Interviewer: The site to be bound here is a chemical patchwork: greasy and aromatic side chains lie among acids, arginines and small polar residues. A binder must cover the greasy parts without leaving charges badly matched. The target is a thiamine-binding protein from Bacillota, and the binder is a nanobody. Residues are numbered straight along each chain.
Target: MMCGKNPEEHWLSCQLTFCPLGSETFLDEIEEALEIIRQSGLEYEIGSMSTIVKGPGSEVLALLERIAVTMDERGCRFSMPATLSNLCGLQ
Starting nanobody: EVQLVESGGGVVQPGGSLRLSCVASRIDISKYFWAWYRQTPGNQRDWLATITPSGFATYADSVKGRFTVSRDNAKNTVYLQMNSLRPEDTALYYCRDFTRNYWGQGTLVTVSS
What does the starting design do at that site?

Designer: First, a caution: both the structures and the verdicts on binding are computed, the verdicts from how the predicted interfaces score, and nothing here is measured. In the starting model, the nanobody's CDR2 loop runs along target Gly41 and Glu59 and reaches Trp11. Its CDR1 residue Phe33 lies near target Ser40, and its CDR3 loop covers target Ile36, Gln39 and Arg66. This design is the first reference.

Interviewer: The first candidate carries F33I and F98Y. What is being replaced?

Designer: Two aromatic rings. Phe33 in CDR1 contacts target Ser40, Leu42 and Glu59, while Phe98 in CDR3 contacts target Ile36, Gln39 and Ser40. The candidate scores below the reference, which stands. Its modelled pose is too uncertain to read new contacts. Isoleucine does lack the flat ring of phenylalanine, which may matter, but the two mutations can't be separated.

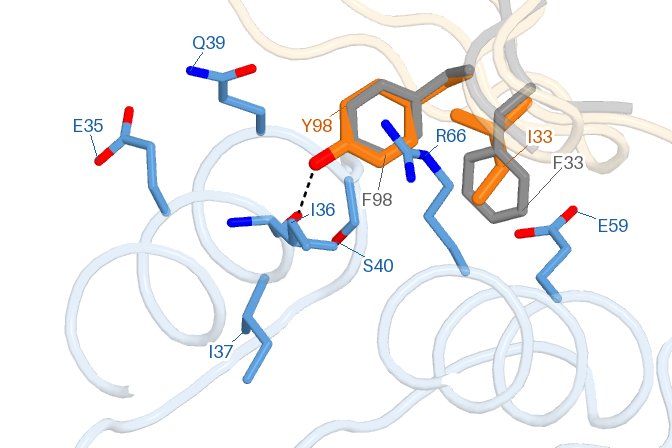
Close-up of F33I and F98Y (old side chains gray, new ones orange) near target Ile36, Gln39, Ser40 and Glu59 (blue). In every panel, a dashed line is a polar contact in that particular model; the description keeps to bonds found in a majority of the models.

Interviewer: Next come F56M and T58L, both in CDR2. What do the old residues touch?

Designer: Phe56 rests against target Trp11, and Thr58 against target Gly41. With both replaced, the candidate is predicted to bind far more weakly than the reference, so neither mutation is kept. The placement is again unreliable, and the contacts can't say which change is responsible. One possibility is that leucine is too bulky and greasy beside Gly41.

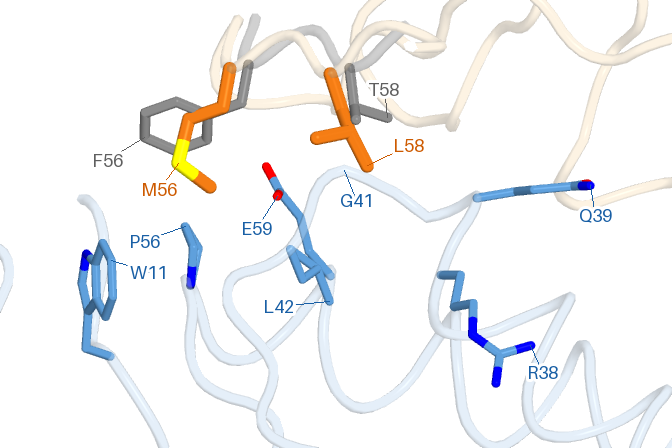
Close-up of F56M and T58L with target Trp11, Gln39, Gly41 and Leu42.

Interviewer: What about F33W with P53N?

Designer: Phe33 is the CDR1 ring near target Ser40, Leu42 and Glu59; Pro53, in CDR2, also lies against Glu59. This pair scores below the reference, which is unchanged. No trustworthy pose emerges. Tryptophan keeps the aromatic character but is larger than phenylalanine, so size may be part of the trouble.

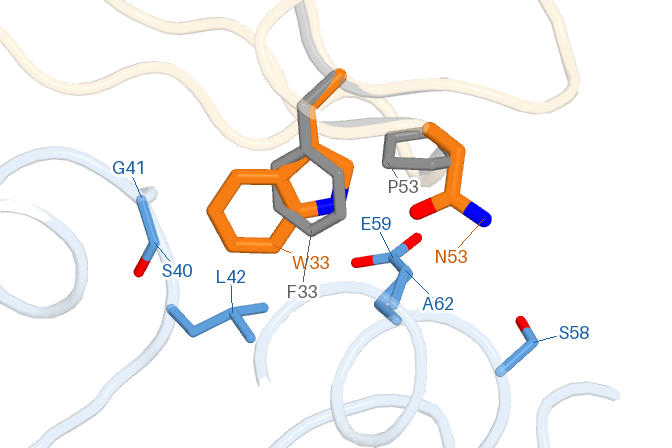
Close-up of F33W and P53N, laid onto the earlier design's pose, with target Ser40, Leu42, Ser58 and Glu59.

Interviewer: F56M returns, this time with T99Y in CDR3. What is at stake?

Designer: Phe56 covers target Trp11, and Thr99 makes a hydrogen bond through its backbone to target Arg66. This candidate scores above the reference and replaces it. Met56 still covers Trp11, and Tyr99 now lies against target Ala62 and Glu65. Some contacts disappear: Tyr37's hydrogen bond to target Gln39, Phe98's contact with Gln39 and Asn101's with Arg66. Tyrosine's larger surface may compensate, though the pair is tested only together.

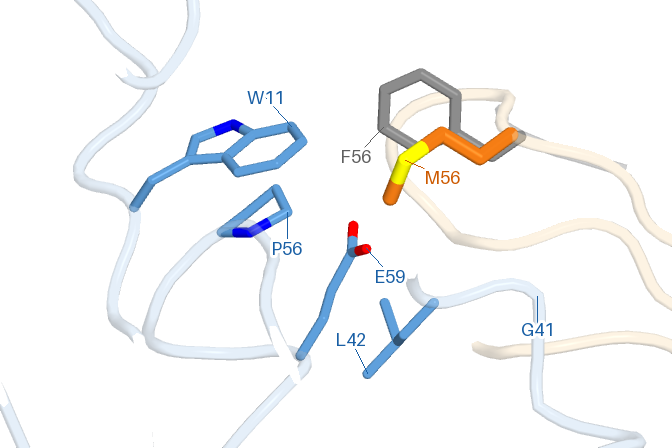
Close-up of F56M with target Trp11, Gly41, Leu42 and Glu59.

Interviewer: On that new reference, P53K and F98W come together. What do they replace?

Designer: Pro53 still rests on target Glu59. Phe98 has shifted in the new model: it contacts target Ile36, Leu63 and Arg66, with a backbone hydrogen bond to Arg66. The candidate scores far below the reference and is dropped. Lysine's charge is opposite to that of Glu59, so simple charge matching would not forecast this. With no dependable pose, the cause stays open.

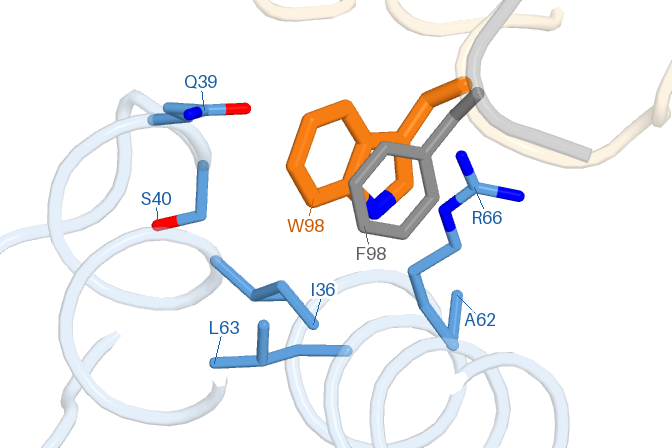
Close-up of F98W with target Ile36, Gln39, Leu63 and Arg66.

Interviewer: Then S54G and Y99Q. Which contacts are exposed to change?

Designer: Ser54 in CDR2 hydrogen-bonds to target Glu59 through both its backbone and its side chain; Tyr99 covers target Ala62 and Glu65. The prediction is weaker binding than the reference, which remains in place. Gly54 keeps only the backbone bond, and Gln99 reaches only Ala62. The likely reason is lost contact: glycine has no side chain to offer Glu59, and glutamine has no ring.

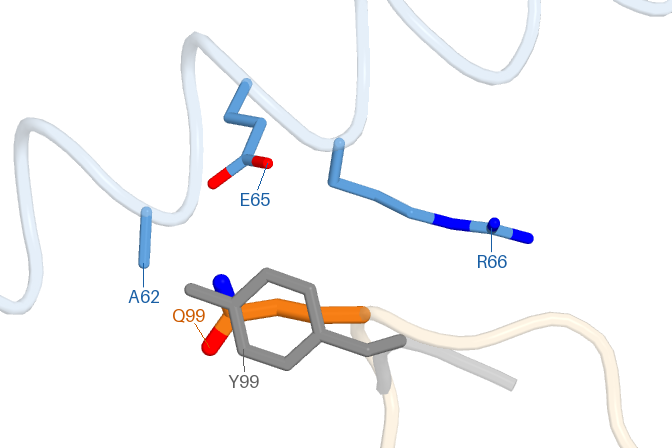
Close-up of Y99Q with target Ala62, Glu65 and Arg66.

Interviewer: T52I and R96I both bring in isoleucine. What was there before?

Designer: Thr52 in CDR2 contacts target Gly41 and hydrogen-bonds to target Glu59. Arg96 in CDR3 sits close to target Arg66, a pairing of like charges. Far weaker binding is predicted, and the reference holds. The pose is unclear, but isoleucine cannot form a side-chain hydrogen bond to Glu59, which may outweigh any relief from removing the arginine's charge.

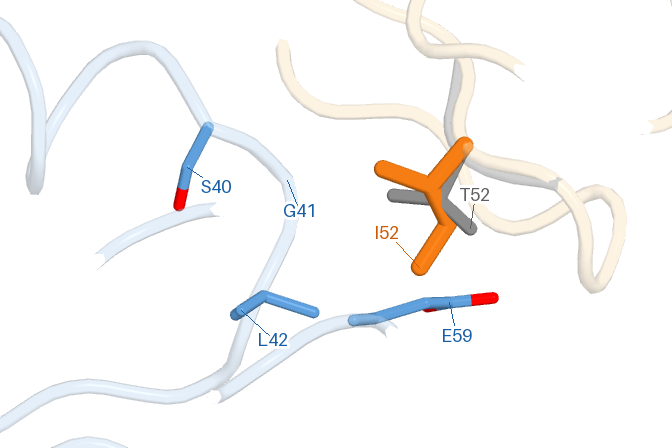
Close-up of T52I, laid onto the earlier design's pose, with target Ser40, Gly41, Leu42 and Glu59.

Interviewer: R96M also removes that charge, now alongside F98L. How does this compare?

Designer: Arg96 is the residue facing target Arg66, and Phe98 covers target Ile36, Leu63 and Arg66 while its backbone bonds to Arg66. The candidate scores below the reference, so both mutations are set aside. Met96 makes no lasting contact with the target, and Leu98 retains only Arg66. Leucine's smaller, non-aromatic side chain probably covers too little here.

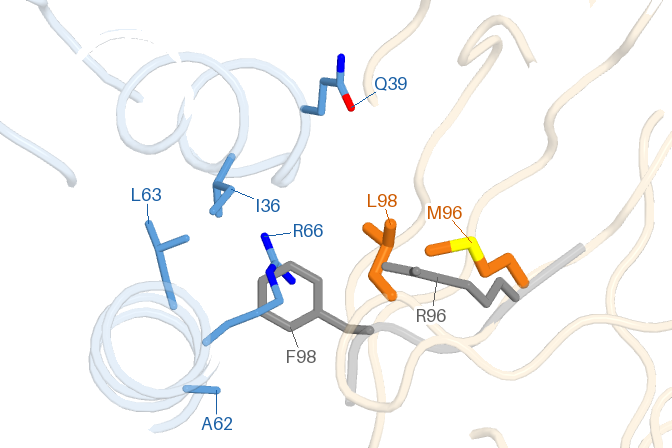
Close-up of R96M and F98L with target Ile36, Gln39, Leu63 and Arg66.

Interviewer: Consider P53K with F98Q.

Designer: Pro53 touches target Glu59; Phe98 covers target Ile36, Leu63 and Arg66, with its backbone bond to Arg66. This candidate falls far below the reference and is not carried forward. The model gives no contacts worth trusting. Polar glutamine is a plausible mismatch for Ile36 and Leu63, though lysine at 53 could equally be to blame.

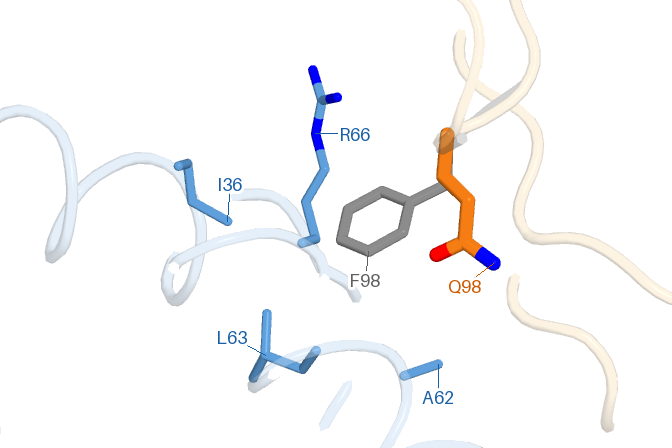
Close-up of F98Q, laid onto the earlier design's pose, with target Ile36, Ala62, Leu63 and Arg66.

Interviewer: F98L appears again, paired with Y99A. What do these two CDR3 residues hold?

Designer: Phe98 holds the patch of target Ile36, Leu63 and Arg66, and Tyr99 lies on target Ala62 and Glu65. Replacing both gives a score far below the reference, which survives. The pose can't be relied on. Two rings give way to smaller side chains, so a loss of buried surface is the likeliest explanation.

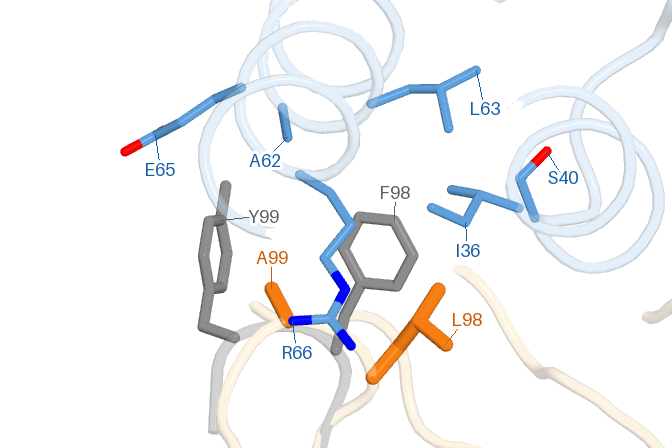
Close-up of F98L and Y99A, laid onto the earlier design's pose, with target Ile36, Ala62, Glu65 and Arg66.

Interviewer: And F33S with R96Y?

Designer: Phe33 contacts target Ser40, Leu42 and Glu59, and Arg96 stands near target Arg66. The candidate is predicted to bind more weakly than the reference, so nothing changes. Ser33 only grazes Ser40, and Tyr96 makes slight contact with Arg66. Elsewhere Tyr37 bonds to target Gln39, Thr50 meets Gly41 and Ser54 meets Pro56. Those gains seem not to repay the loss of a large greasy ring at 33.

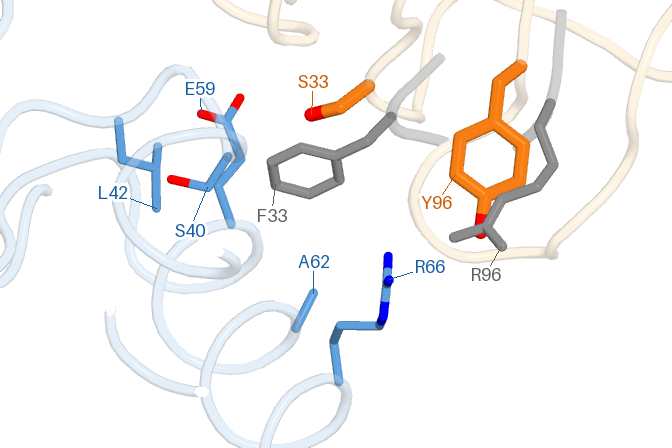
Close-up of F33S and R96Y with target Ser40, Leu42, Glu59 and Arg66.

Interviewer: Back to CDR2: A57L and T58G.

Designer: Ala57 has no lasting contact with the target, while Thr58 lies against target Gln39 and Gly41. The pair scores far above the reference and becomes the new one. Yet Leu57 and Gly58 themselves only brush Gly41. The visible gains are next door, where Thr50 now contacts Gly41 and Met56 contacts Glu43. Glycine's small size may give those neighbors room, but the contacts explain the large gain only in part.

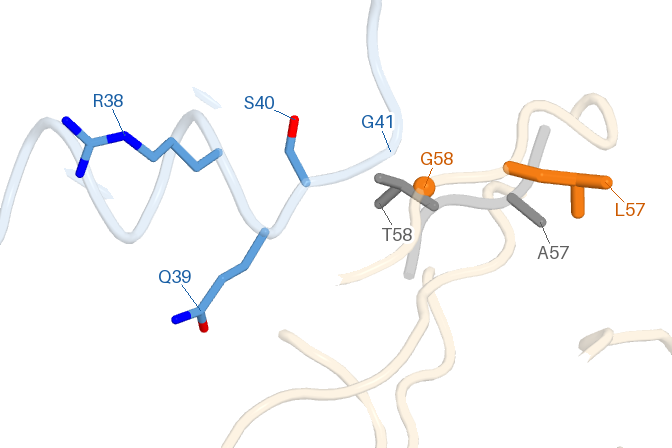
Close-up of A57L and T58G with target Arg38, Gln39, Ser40 and Gly41.

Interviewer: From there, P53R joins Y99T. Where do the old residues sit now?

Designer: Pro53 is still against target Glu59, but Tyr99 now only skims target Arg66. The candidate scores far below the reference and is discarded. Curiously, Arg53 gains contacts: a hydrogen bond to target Ser58, and a backbone bond to Glu59 besides touching it. Thr99 skims Arg66 as before, Tyr37 gains a bond to Gln39, and Met56 loses Glu43. These contacts do not account for so large a drop.

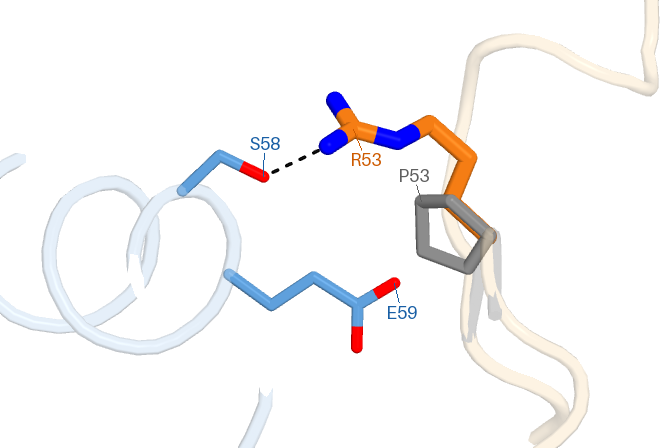
Close-up of P53R with target Ser58 and Glu59.

Interviewer: Two histidines next, F33H and L57H. What do they displace?

Designer: Phe33 now contacts target Ser40, Glu59 and Ala62; Leu57 lightly touches Gly41. The score drops below that of the reference, which is retained. His33 keeps only Glu59, while His57 has the same light touch as leucine. Histidine is more polar than phenylalanine, a likely handicap beside Ala62, though L57H may contribute too.

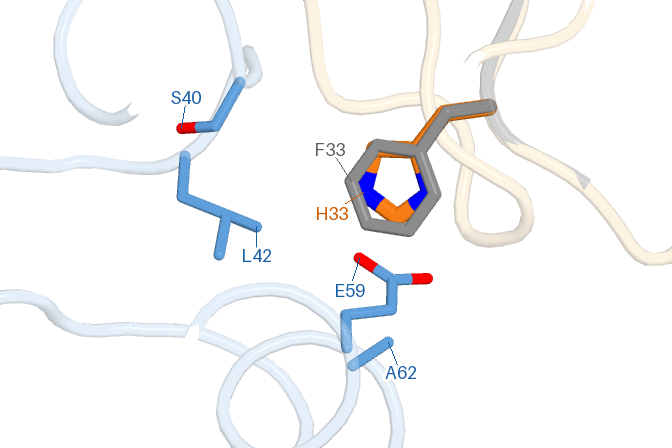
Close-up of F33H with target Ser40, Leu42, Glu59 and Ala62.

Interviewer: F98W and Y99T have each been seen before, in other company. What do they replace as a pair?

Designer: Phe98 contacts target Ile36, Ser40 and Arg66, and Tyr99 only grazes Arg66. Together the mutations score above the reference and are carried forward. Trp98 reaches Ile36, Gln39, Ser40, Leu63 and Arg66, and Thr99 bonds to Arg66 through its backbone. Tyr37 also regains its hydrogen bond to Gln39 and rests against it. Tryptophan's larger aromatic surface probably helps, but Y99T shares the credit.

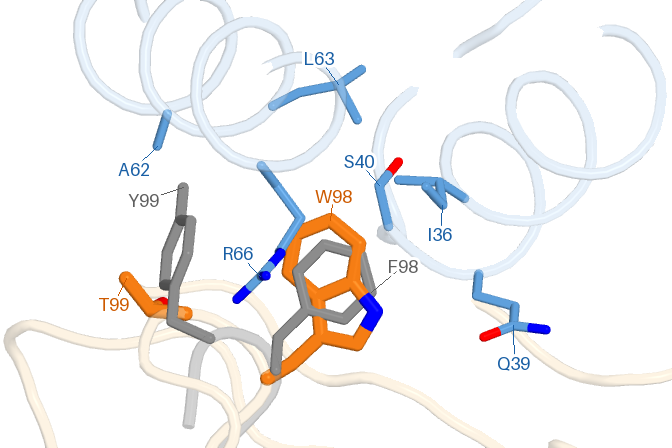
Close-up of F98W and Y99T with target Ile36, Gln39, Leu63 and Arg66.

Interviewer: Does the updated reference accept P53R with M56Y?

Designer: Pro53 lies on target Glu59, and Met56 covers target Trp11, Leu42 and Glu43. The candidate is predicted to bind far more weakly, so the reference keeps both residues. Arg53 touches Glu59 and adds a backbone bond to it. Tyr56 bonds to Glu9 and contacts Trp11 and Pro56, but gives up Leu42 and Glu43; Phe33 also loses Ala62. The new polar contacts evidently do not compensate, and the size of the fall is not explained.

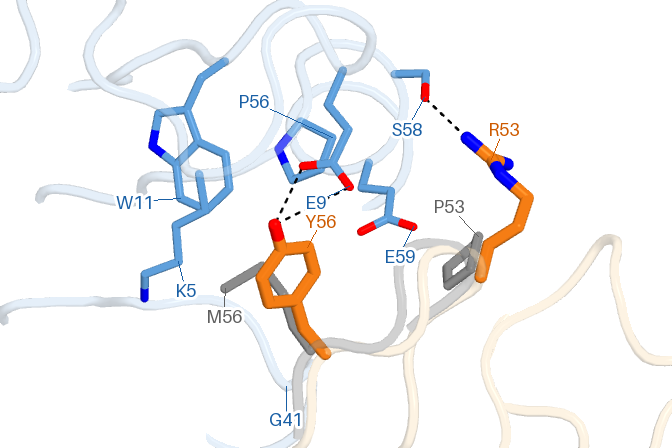
Close-up of P53R and M56Y with target Glu9, Trp11, Pro56 and Glu59.

Interviewer: G58T restores the original threonine, together with R100H in CDR3. What are the starting contacts?

Designer: Both are faint: Gly58 against target Gly41, and Arg100 against target Arg66. The candidate scores below the reference and goes no further. Thr58's side chain does bond to the backbone of Gly41, and His100 still only brushes Arg66. Tyr37 no longer rests against Gln39. The extra bond may cost more in crowding than it returns, but R100H clouds the reading.

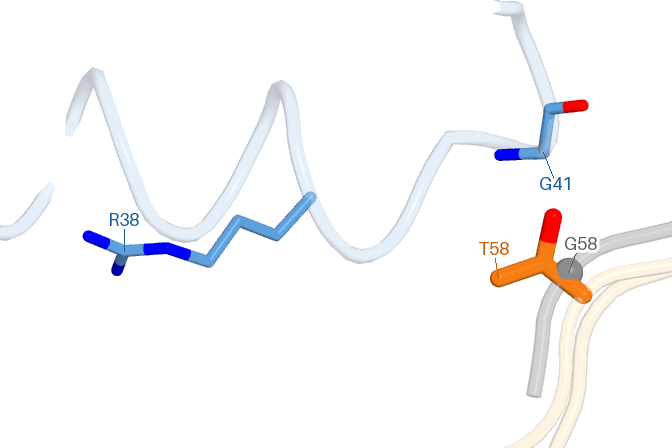
Close-up of G58T with target Arg38 and Gly41.

Interviewer: F33I is back, now with T50H.

Designer: Phe33 covers target Ser40, Leu42, Glu59 and Ala62. Thr50's side chain bonds to the backbone of target Gln39, and the residue also contacts Ser40 and Gly41. The pair scores far below the reference and is rejected. No solid pose supports a contact-by-contact account, but histidine is much larger than threonine and may not fit beside these small residues.

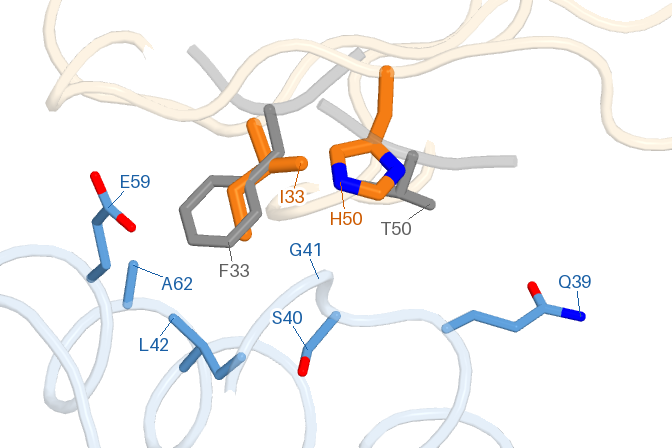
Close-up of F33I and T50H with target Gln39, Ser40, Gly41 and Glu59.

Interviewer: And T52S with P53R?

Designer: Thr52 contacts target Gly41 and bonds to Glu59, which Pro53 also touches. This candidate lands far below the reference, which stays as it was. Ser52 keeps the bond to Glu59 but loses Gly41, consistent with its missing methyl group. Arg53 again bonds to Ser58 and, through its backbone, to Glu59. Thr50 gains contact with Gln39, while Phe33 loses Ala62. The contacts alone don't explain so steep a fall.

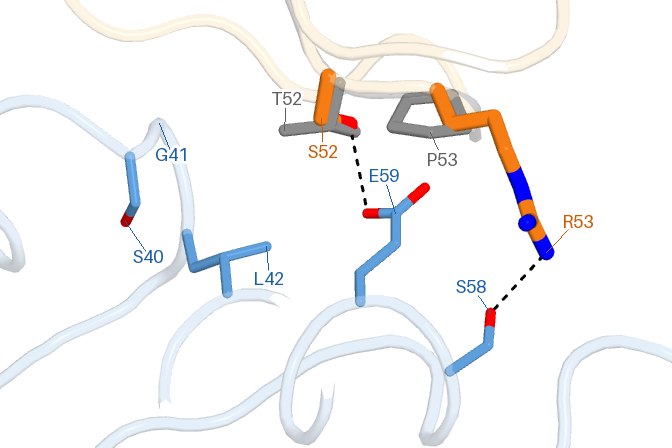
Close-up of T52S and P53R with target Ser40, Gly41, Ser58 and Glu59.

Interviewer: Where does the reference end up?

Designer: The best design is the one carrying F56M, A57L, T58G and F98W relative to the start, with position 99 back to threonine. It scores far above the starting design, and its modelled interface is confident.
Final nanobody: EVQLVESGGGVVQPGGSLRLSCVASRIDISKYFWAWYRQTPGNQRDWLATITPSGMLGYADSVKGRFTVSRDNAKNTVYLQMNSLRPEDTALYYCRDWTRNYWGQGTLVTVSS

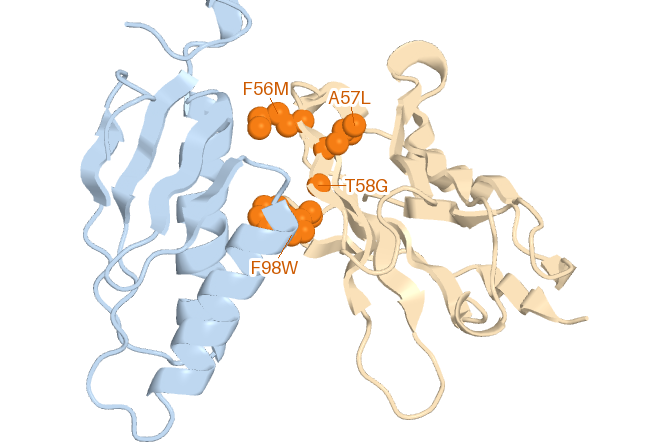
The whole final complex, with the target pale blue, the nanobody pale orange and the side chains that differ from the start as orange spheres.

Interviewer: So what does this target want from a binder?

Designer: The predictions favor a large aromatic at binder position 98, over target Ile36, Leu63 and Arg66. Tryptophan there belongs to the best design, though it also appears in a poor candidate with P53K; tyrosine, leucine and glutamine all sit in weaker ones. At position 33, phenylalanine is favored, since isoleucine, tryptophan, serine and histidine all come with lower scores.

Around target Glu59, the predictions favor keeping Thr52 and Ser54, which hydrogen-bond to it, and Pro53 between them. The clearest warning concerns position 53: every candidate with lysine or arginine there scores far below its reference, despite the nearby acid, and asparagine also does worse. Thr50, small and polar, suits target Gln39 and Gly41 in the model.

Met56 over target Trp11 and Leu42 is favored, as is Gly58 beside Gly41; leucine or threonine at 58 appears only in lower-scoring company once paired with Met56 in a new candidate, apart from the one that first brought in Met56 with Tyr99. Position 99 depends on its surroundings, as tyrosine and threonine each appear in an improvement. Removing Arg96, despite its like charge near target Arg66, never accompanies a gain.

Nearly all these mutations were tried in pairs, so the lessons are leanings rather than proofs. What to avoid, on this evidence, is a long charged side chain at 53, a small or polar one at 33 or 98, and bulk at 58.